Designing a nanobody against a Vibrionales SAM-dependent methyltransferase

Target: MVTDNFFYNAELYRDYSELVIERQMRGSDLLICCLDTGQYYDSFSLAMLHSYYEQKTEMISSGFCRIMSLVDNNSFRKINCKGNFKERLFSNTRGELAEYLESNKVKMKNSHFSINRKIENKITFNNFDHVNFNQYNSRLDAIVIASLTNEYHDIVRKYAQDILIPGGHVFICDNSHALELKGMRCLKKGVYVRV

Starting nanobody: QVQLVESGGGLVQAGGSLRLSCTASGRTVSEMVFAWFRQAPGKERDRVSAISSSGSKTWYHDSVKGRFTISRDNAKNTVYLQMNSLKPEDTAVYYCAALALGSSNTPSIEAYWGQGTQVTVSS

Backbone model:
């Protein structure tokens, strides 16, 4: 689904940015879980976006963002896929954010690049089978799902209401079907808030 | 062009009150999250108070809680900071700041700052 693009689903990241604005008023840390693909474009998009917003908003943005990037075991075991991206002419962003992305690429061999380590350090990588979700009881600000697989559906259905803070959100890129989540209210297709 | 203009600063004796105003142009205050910041000489700029775009949530730094009140008047496109029981430690330049989504389809947040208004609290 999302394979080679940062910020692939622009509407998702715009909806996500509404959450970021609301959280800036508290000045508290943001804890985000990204249920990602094996390409990690969405985890790095989140990290890049937060790094850019922290810079752009200066003292207004005082909280830190921490991203837990989760994938299946097969994807996690592919060691060289984390932060190793093919150079591409296409990006789903423009202007200052695109310039920020370009300025934070670190050239690697074979027409690949990594992302500046300061930005990458916002991300902790794991596979979802090794995570005890109960330890995050009412601590997460958001869950971002790059592509809704059966496994990700099961995780969100089982845990989202308990691990999100009140007012925490679930963002789902693939929203072709209505999804009912216990303890959550649907704000729009693919965007849910814990009540 | 979005602009924020502060007013209402000045000199006041300890124990007194002031009300700061931040009037926005170019966008409605209901579209933005607002915060008041202050910066004393030689110090870093600190967040004082904030109000959500809906107006339903507010936040206060512990040092001003109970003394300061943030509010807004959508009809006047203005955000206020009512400052009561002022102390010499409240002496600073006060800044209004706002965050809003950008107008483009790409993800963006816009940040706006006022010019600042001086508040001086004499003993």
């Amino acid at each position: 689904m999302v394979t080679d693009n940062f910020f692939y689903n622009a509407e998702l990241y715009r909806d996500y940015s509404e959450l970021v604005i609301e959280r800036q008023m508290r000045g508290s840390d943001l804890l985000i879980c990204c249920l990602d693909t094996g390409q990690y474009y969405d985890s790095f998009s989140l990290a890049m976006l937060h790094s850019y917003y922290e810079q752009k908003t200066e003292m207004i943005s005082s909280g830190f963002c921490r991203i837990m990037s989760l994938v299946d075991n097969n994807s996690f075991r592919k060691i060289n896929c984390k932060g190793n991206f093919k150079e591409r002419l296409f990006s789903n962003t423009r202007g200052e954010l695109a310039e920020y992305l370009e300025s934070n690429k670190v050239k690697m061999k074979n027409s690949h690049f990594s992302i500046n380590r300061k930005i990458e350090n916002k991300i902790t990588f794991n596979n979802f089978d090794h995570v005890n979700f109960n330890q995050y009881n009412s601590r997460l600000d958001a869950i971002v799902i790059a592509s809704l697989t059966n496994e990700y559906h099961d995780i969100v259905r089982k845990y989202a209401q308990d691990i999100l803070i009140p007012g925490g959100h679930v963002f789902i890129c693939d929203n072709s079907h209505a999804l009912e989540l216990k303890g959550m209210r649907c704000l729009k297709k693919g965007v849910y808030v814990r009540v | 062009q979005v602009q924020l203009v502060e007013s209402g600063g000045g000199l006041v004796q300890a124990g007194g009150s002031l009300r700061l105003s931040c009037t926005a142009s170019g966008r409605t205050v209901s579209e933005m999250v607002f915060a008041w910041f202050r910066q004393a000489p030689g110090k870093e700029r600190d967040r004082v108070s904030a109000i959500s775009s809906s107006g339903s949530k507010t936040w206060y730094h512990d040092s001003v809680k109970g003394r300061f009140t943030i509010s807004r008047d959508n009809a006047k496109n203005t955000v206020y900071l009512q400052m009561n029981s002022l102390k010499p430690e409240d002496t600073a330049v006060y800044y209004c700041a706002a965050l809003a989504l950008g107008s483009s389809n790409t993800p963006s947040i816009e940040a706006y700052w006022g010019q600042g208004t001086q508040v001086t609290v004499s003993s």

The site is largely helical. The binder's CDR3 lies against the target's Arg14, Ile21, Tyr53 and Leu97, while its framework meets a target loop bearing Met59 and Ile60. Nanobody numbering is sequential rather than an antibody scheme. All structures and binding outcomes here are computed, not measured. Each mutant is made from the running best and compared with it.

1. Does the T58M + L101F mutant hold the target more tightly? Result: Seemingly not; its predicted grip loosens. The binder's Phe101 meets the same target residues as leucine did (Arg14, Ser17, Glu18, Ile21), and position 58 stays off the interface. Despite small gains elsewhere, the binder's Arg47 loses its hydrogen bond to the target's Ile60 backbone, which may contribute.

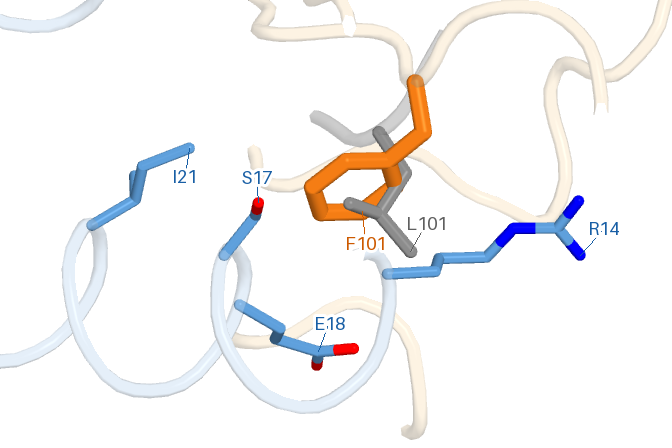
L101F beside target Arg14, Ser17, Glu18 and Ile21, with the old side chain gray, the new one orange and target residues blue. Only one of the repeated predictions is pictured each time, with dashes for its possible hydrogen bonds; a bond that most other predictions lack is treated as absent in the text.

2. In what direction, if any, would K57A + L99K + A111S move binding? Result: Downward, by prediction. In CDR3, Leu99 rests against the target's Ile21, Thr57 and Ile60; lysine trades the last two for Met25. A charge plausibly suits this mostly nonpolar patch poorly, though the other changes, both at the interface's fringe, may share the blame.

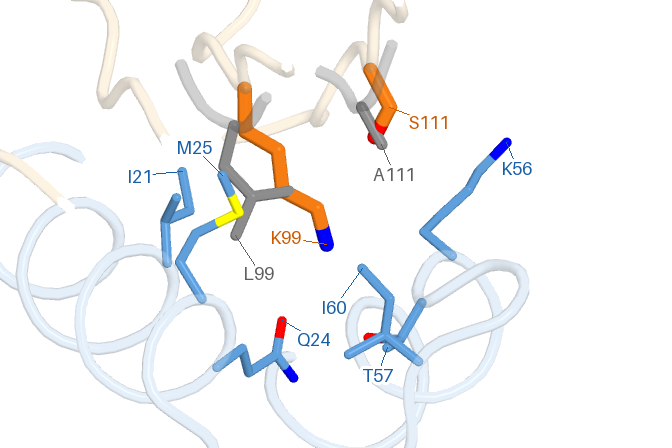
L99K and A111S near target Ile21, Met25, Lys56, Thr57 and Ile60.

3. What does L99I + N105V do to complex formation? Result: It is predicted to leave it about the same. The binder's Ile99 gives up the target's Ile21 but keeps Thr57 and Ile60, suggesting that a similar hydrophobic side chain can serve. Val105, like asparagine, only grazes the target. The starting design remains the running best.

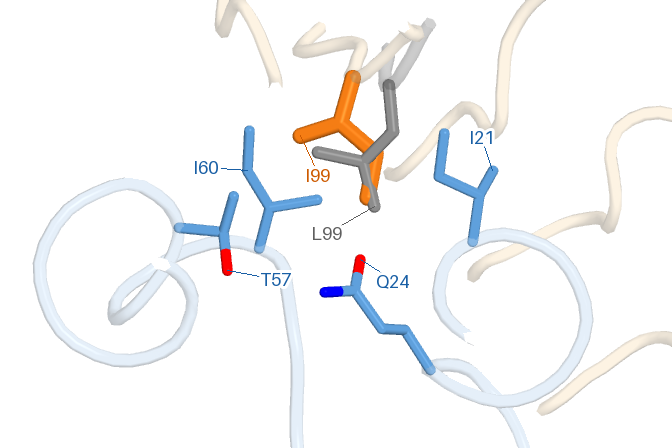
L99I among target Ile21, Gln24, Thr57 and Ile60.

4. Is the I51L + S52A mutant worth pursuing? Result: Not for binding, which is predicted to stay much the same. Neither CDR2 position has a lasting contact beforehand, and afterwards Ala52 merely brushes the target's Glu22, so little is at stake.

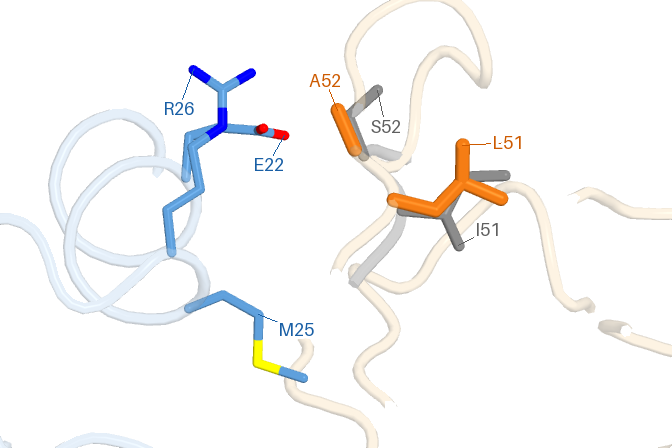
S52A and I51L near target Glu22, Met25 and Arg26.

5. Should I expect A97N + L99S to leave binding intact, or change it? Result: Expect a large change for the worse. In the running best, the binder's Ala97 and Leu99 both lean on the target's Ile60. Polar replacements probably deprive that surface of nonpolar cover, but the mutant cannot be placed reliably, so its contacts are unknown.

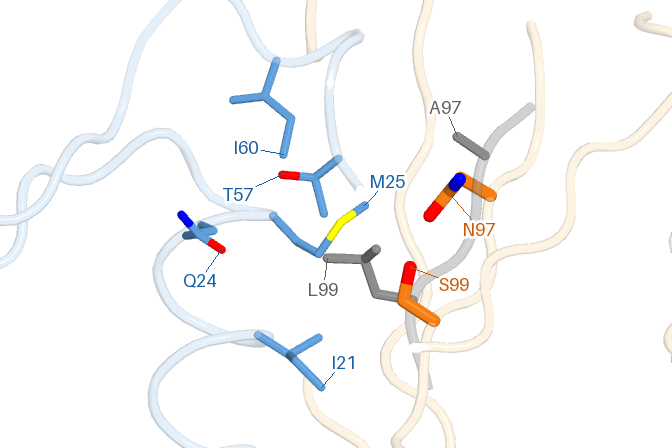
L99S and A97N with target Ile21, Met25, Thr57 and Ile60.

6. How does F34V + P107L + S108D rate for binding? Result: Highly beneficial, the prediction says, and it becomes the running best. In CDR3, Pro107 touches the target's Tyr13 and Leu97; leucine adds Phe7, Arg14 and Leu49, apparently filling a hydrophobic pocket better. The backbone hydrogen bond to the target's Tyr53 passes from binder position 108 to 107. The binder's Asp108 hydrogen-bonds to the backbone of the target's Glu96 and Leu97, whose amides can suit a carboxylate despite Glu96's like charge. Val34 stays off the interface. No single change can claim the gain.

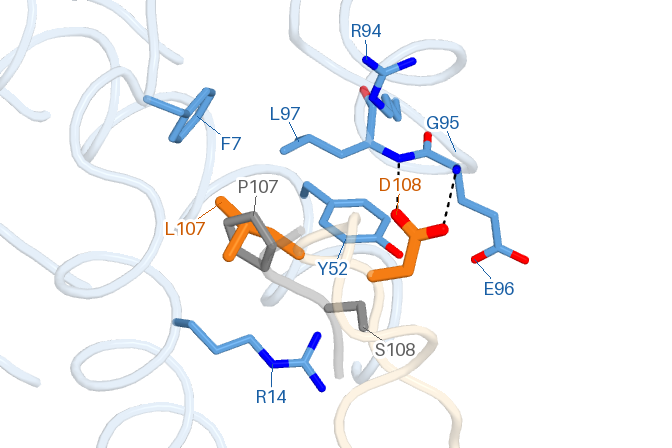
P107L and S108D with target Phe7, Arg14, Gly95, Glu96 and Leu97.

7. Does the G102R + L107I + D108L mutant grip the target more tightly? Result: Seemingly not; modelled binding weakens. The binder's Leu108 cannot make aspartate's side-chain hydrogen bonds, and Ile107 swaps the target's Leu97 for Thr93. Arg102 gives up glycine's backbone bond to the target's Arg14, gaining a salt bridge with Glu96 but approaching the positive Lys56. The lost hydrogen bonds may outweigh the new ion pair.

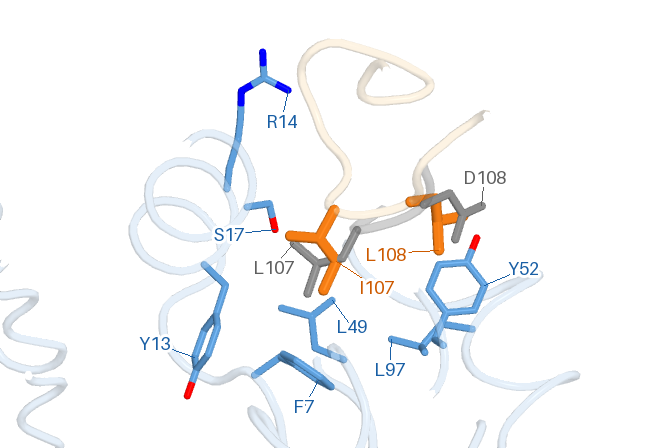
L107I and D108L with target Phe7, Tyr13, Leu49, Tyr52 and Leu97.

8. Which way, if any, would K57Y + G102N + S104I + L107F move binding? Result: Downward, as computed. The binder's Phe107 gains the target's Ala10 and Thr93 but loses Leu49, so the ring may fit the pocket less well than leucine. Binder Tyr57 gains a hydrogen bond to target Arg26, Asn102 keeps the backbone bond to Arg14, and Ile104 stays peripheral. The contacts do not clearly explain the drop.

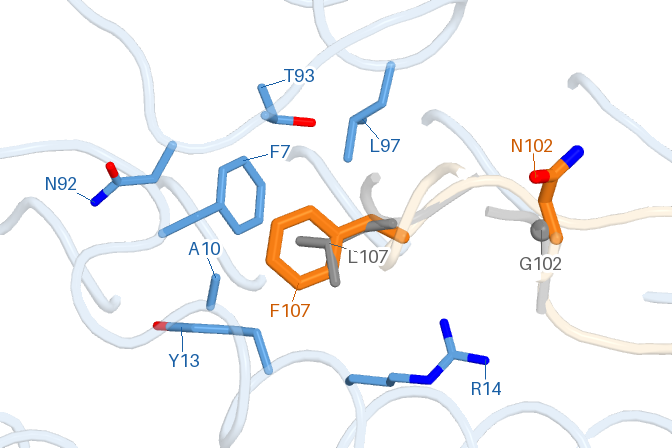
L107F and G102N with target Phe7, Ala10, Tyr13, Arg14 and Leu97.

9. How would S53K + I109L affect complex formation? Result: It is predicted to be favoured, and this mutant becomes the running best. In CDR2, Ser53 has no lasting contact, whereas lysine reaches the target's Glu18 to form a salt bridge. The binder's Leu109 keeps isoleucine's contacts with the target's Ile21, Tyr52, Tyr53 and Lys56. The charge pairing is the likelier cause, though it is not tested alone.

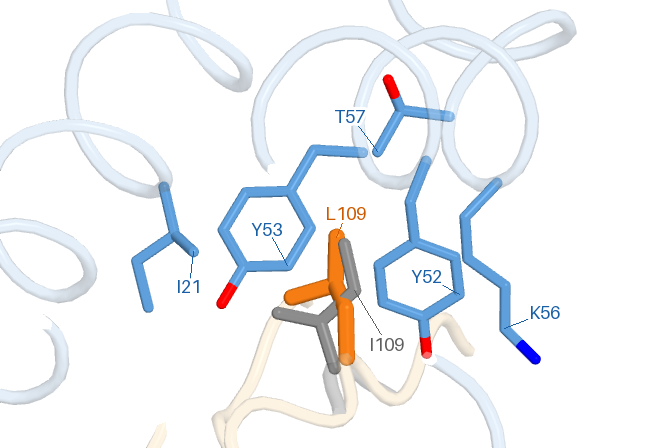
I109L among target Ile21, Tyr52, Tyr53 and Lys56.

10. Is the K57Q + G102R + S104A + D108Y mutant worth pursuing? Result: No, it is predicted to bind worse. The binder's Lys57 pairs with the target's Glu22 in the running best, and neutral glutamine drops that salt bridge. Tyr108 bonds to the target's Arg94 backbone instead of Glu96 and Leu97. Arg102 again sits by the target's Glu96 and Lys56. Binder positions 102, 103 and 106 lose backbone bonds to the target's Arg14, a loss that Ala104's new bond probably cannot repay.

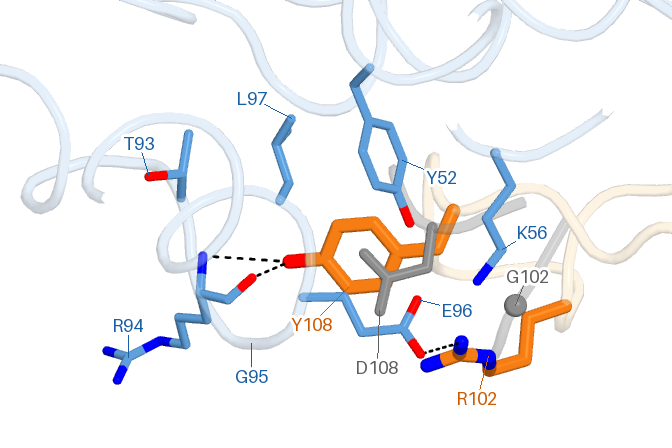
D108Y and G102R with target Lys56, Arg94, Glu96 and Leu97.

11. Would V33K + L99G + S103R + S104A leave binding intact, or change it? Result: Change it, much for the worse, by prediction. The binder's Val33 and Leu99 normally cover the target's Ile21 and Met25. Glycine removes a side chain there and lysine adds a charge, while Arg103 could be repelled by the target's Arg14. No dependable complex emerges to confirm these inferences.

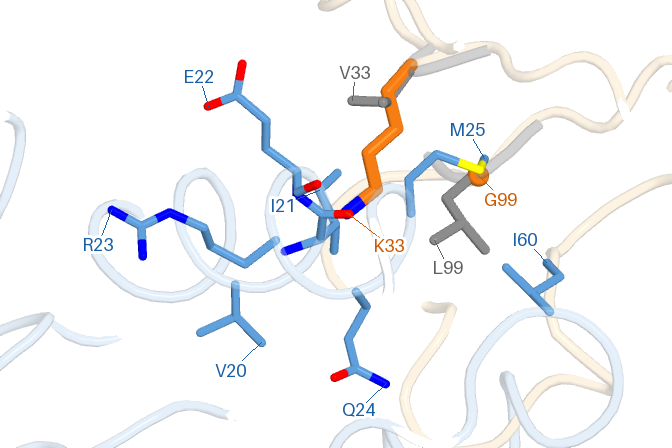
V33K and L99G, laid onto the running best's pose, near target Ile21, Glu22, Met25 and Ile60.

12. How does L101A + L107G + D108S + L109W rate for binding? Result: Very harmful, according to the model. Binder positions 101 and 107 lose the leucines that flank the target's Arg14, position 108 loses its carboxylate, and tryptophan may crowd the space by the target's Ile21 and Tyr53. The mutant's placement is too uncertain to say which matters most.

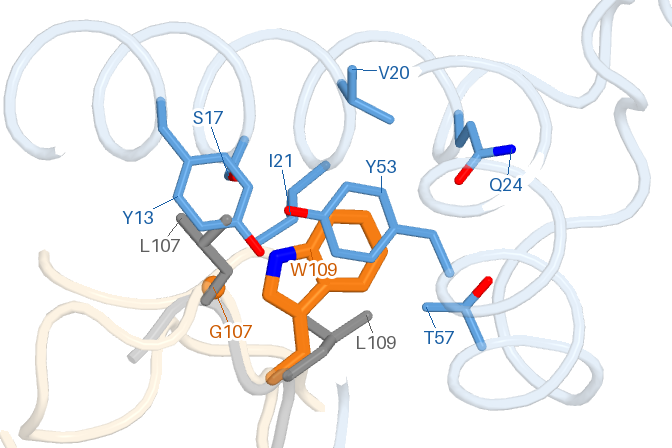
L109W and L107G with target Tyr13, Ser17, Ile21 and Tyr53.

13. Does the V34M + K57Y + S103P + L109I mutant hold on more tightly? Result: Seemingly not; its predicted grip stays similar. The binder's Pro103 keeps the backbone bond to the target's Arg14, Ile109 keeps leucine's packing but not its bond to Tyr52, and Met34 stays clear. Tyr57 forfeits the salt bridge with the target's Glu22, which seems dispensable or offset by new contacts from the binder's Arg47 and Ser52.

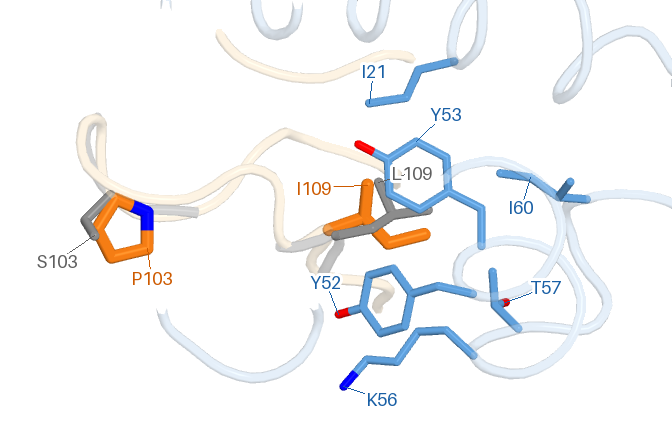
L109I and S103P with target Ile21, Tyr52, Tyr53 and Lys56.

14. In what direction, if any, would V33S + S56G + S104E + A111L move binding? Result: Upward, as modelled, making this the running best. The binder's Ala111 only skims the target's Ile60, whereas leucine sits against it, taking over from Leu99. Binder Leu109 gains a backbone bond to target Lys56, and Ala50 meets Met25. These gains may offset the reduced contact of Ser33 in CDR1. Glu104 only brushes the target's Arg14, and Gly56 stays off the interface.

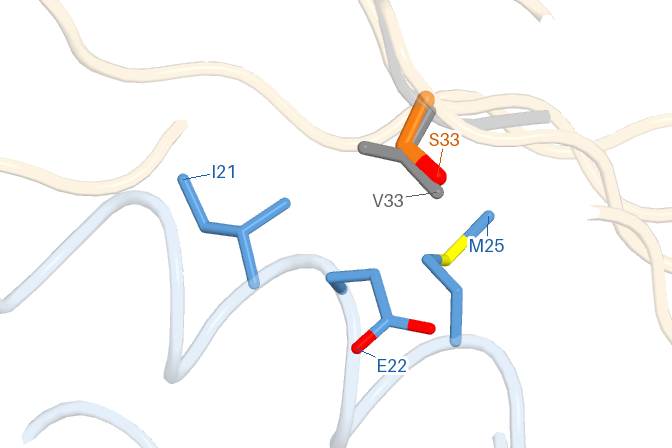
V33S near target Ile21, Glu22 and Met25.

15. What would L101A + L107H + D108V do to complex formation? Result: It is predicted to be strongly disfavoured. The binder's Ala101 presumably covers less of the target helix, His107 brings polarity to the pocket, and Val108 lacks aspartate's hydrogen-bonding group. The model finds no trustworthy arrangement, so these reasons remain tentative.

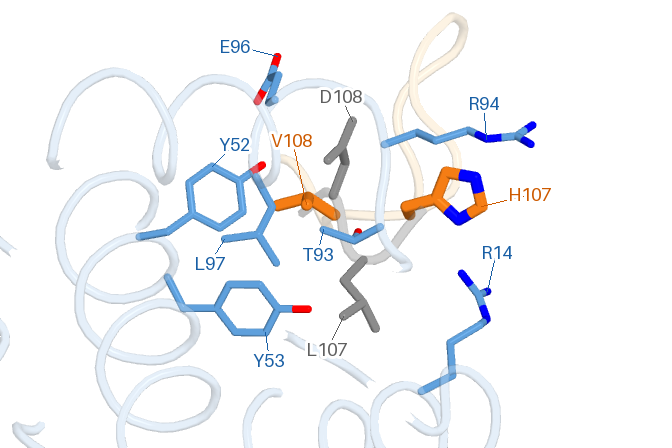
L107H and D108V, laid onto the running best's pose, near target Arg14, Tyr53, Glu96 and Leu97.

16. Is the S33R + L99R + G102D mutant worth pursuing? Result: No, its computed binding is far worse. The binder's Arg33 gains salt bridges with the target's Glu18 and Glu22, and Arg99 hydrogen-bonds to Gln24. However, binder position 99 leaves the target's Met25 and Thr57, and positions 102 and 103 lose their backbone bonds to Arg14. Those losses, and the cost of burying charge beside the target's Ile21, probably exceed the gains.

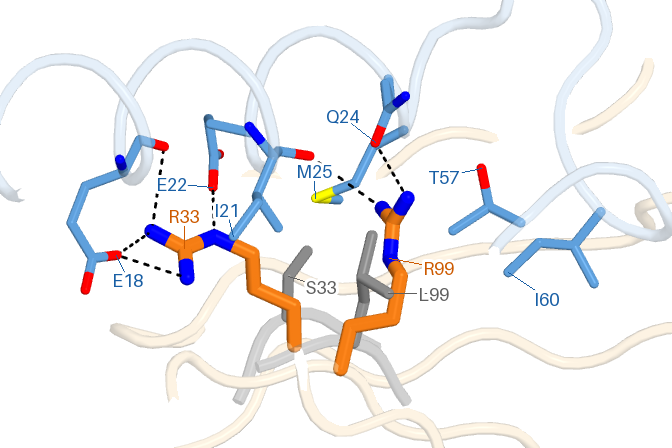
L99R and S33R with target Glu18, Ile21, Glu22, Gln24 and Met25.

The best design overall is mutant 14, which also carries the changes of mutants 6 and 9. It has a confidently modelled interface and is predicted to bind far better than the start.

Final nanobody: QVQLVESGGGLVQAGGSLRLSCTASGRTVSEMSVAWFRQAPGKERDRVSAISKSGGKTWYHDSVKGRFTISRDNAKNTVYLQMNSLKPEDTAVYYCAALALGSENTLDLELYWGQGTQVTVSS

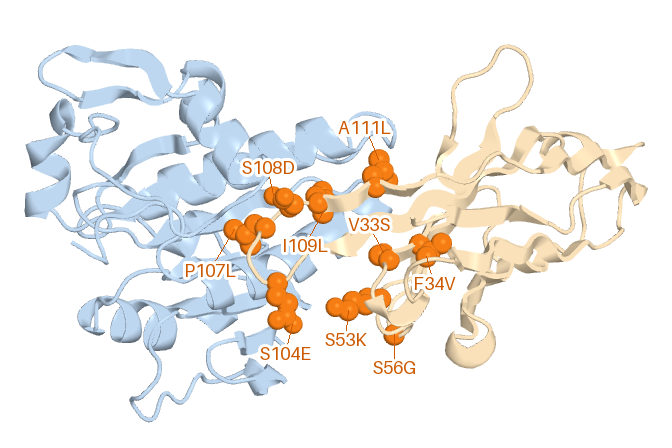
The final complex, with the target pale blue, the binder pale orange and side chains that differ from the start as orange spheres.

What does this target want from a binder? Because the changes come in groups, each preference is an inference. The predictions favour a leucine-rich CDR3: Leu107 in the pocket by the target's Phe7, Tyr13, Leu49 and Leu97; Leu101 along the helix from Arg14 to Ile21; leucine or isoleucine at binder positions 99 and 109, around the target's Ile21, Tyr53 and Thr57; and Leu111, with the framework's Phe37 and Trp113, against the target's Ile60.

Among polar contacts, they favour binder Asp108 against the target's Glu96 and Leu97 backbone, binder Lys53 opposite target Glu18, and backbone bonds from the binder's Gly102, Ser103 and Thr106 to the target's Arg14. They disfavour charged or very small residues at binder position 99, replacing Gly102 or Asp108, and swapping Leu101 or Leu107 for tiny or aromatic side chains. New salt bridges do not appear to repay lost packing and backbone hydrogen bonds.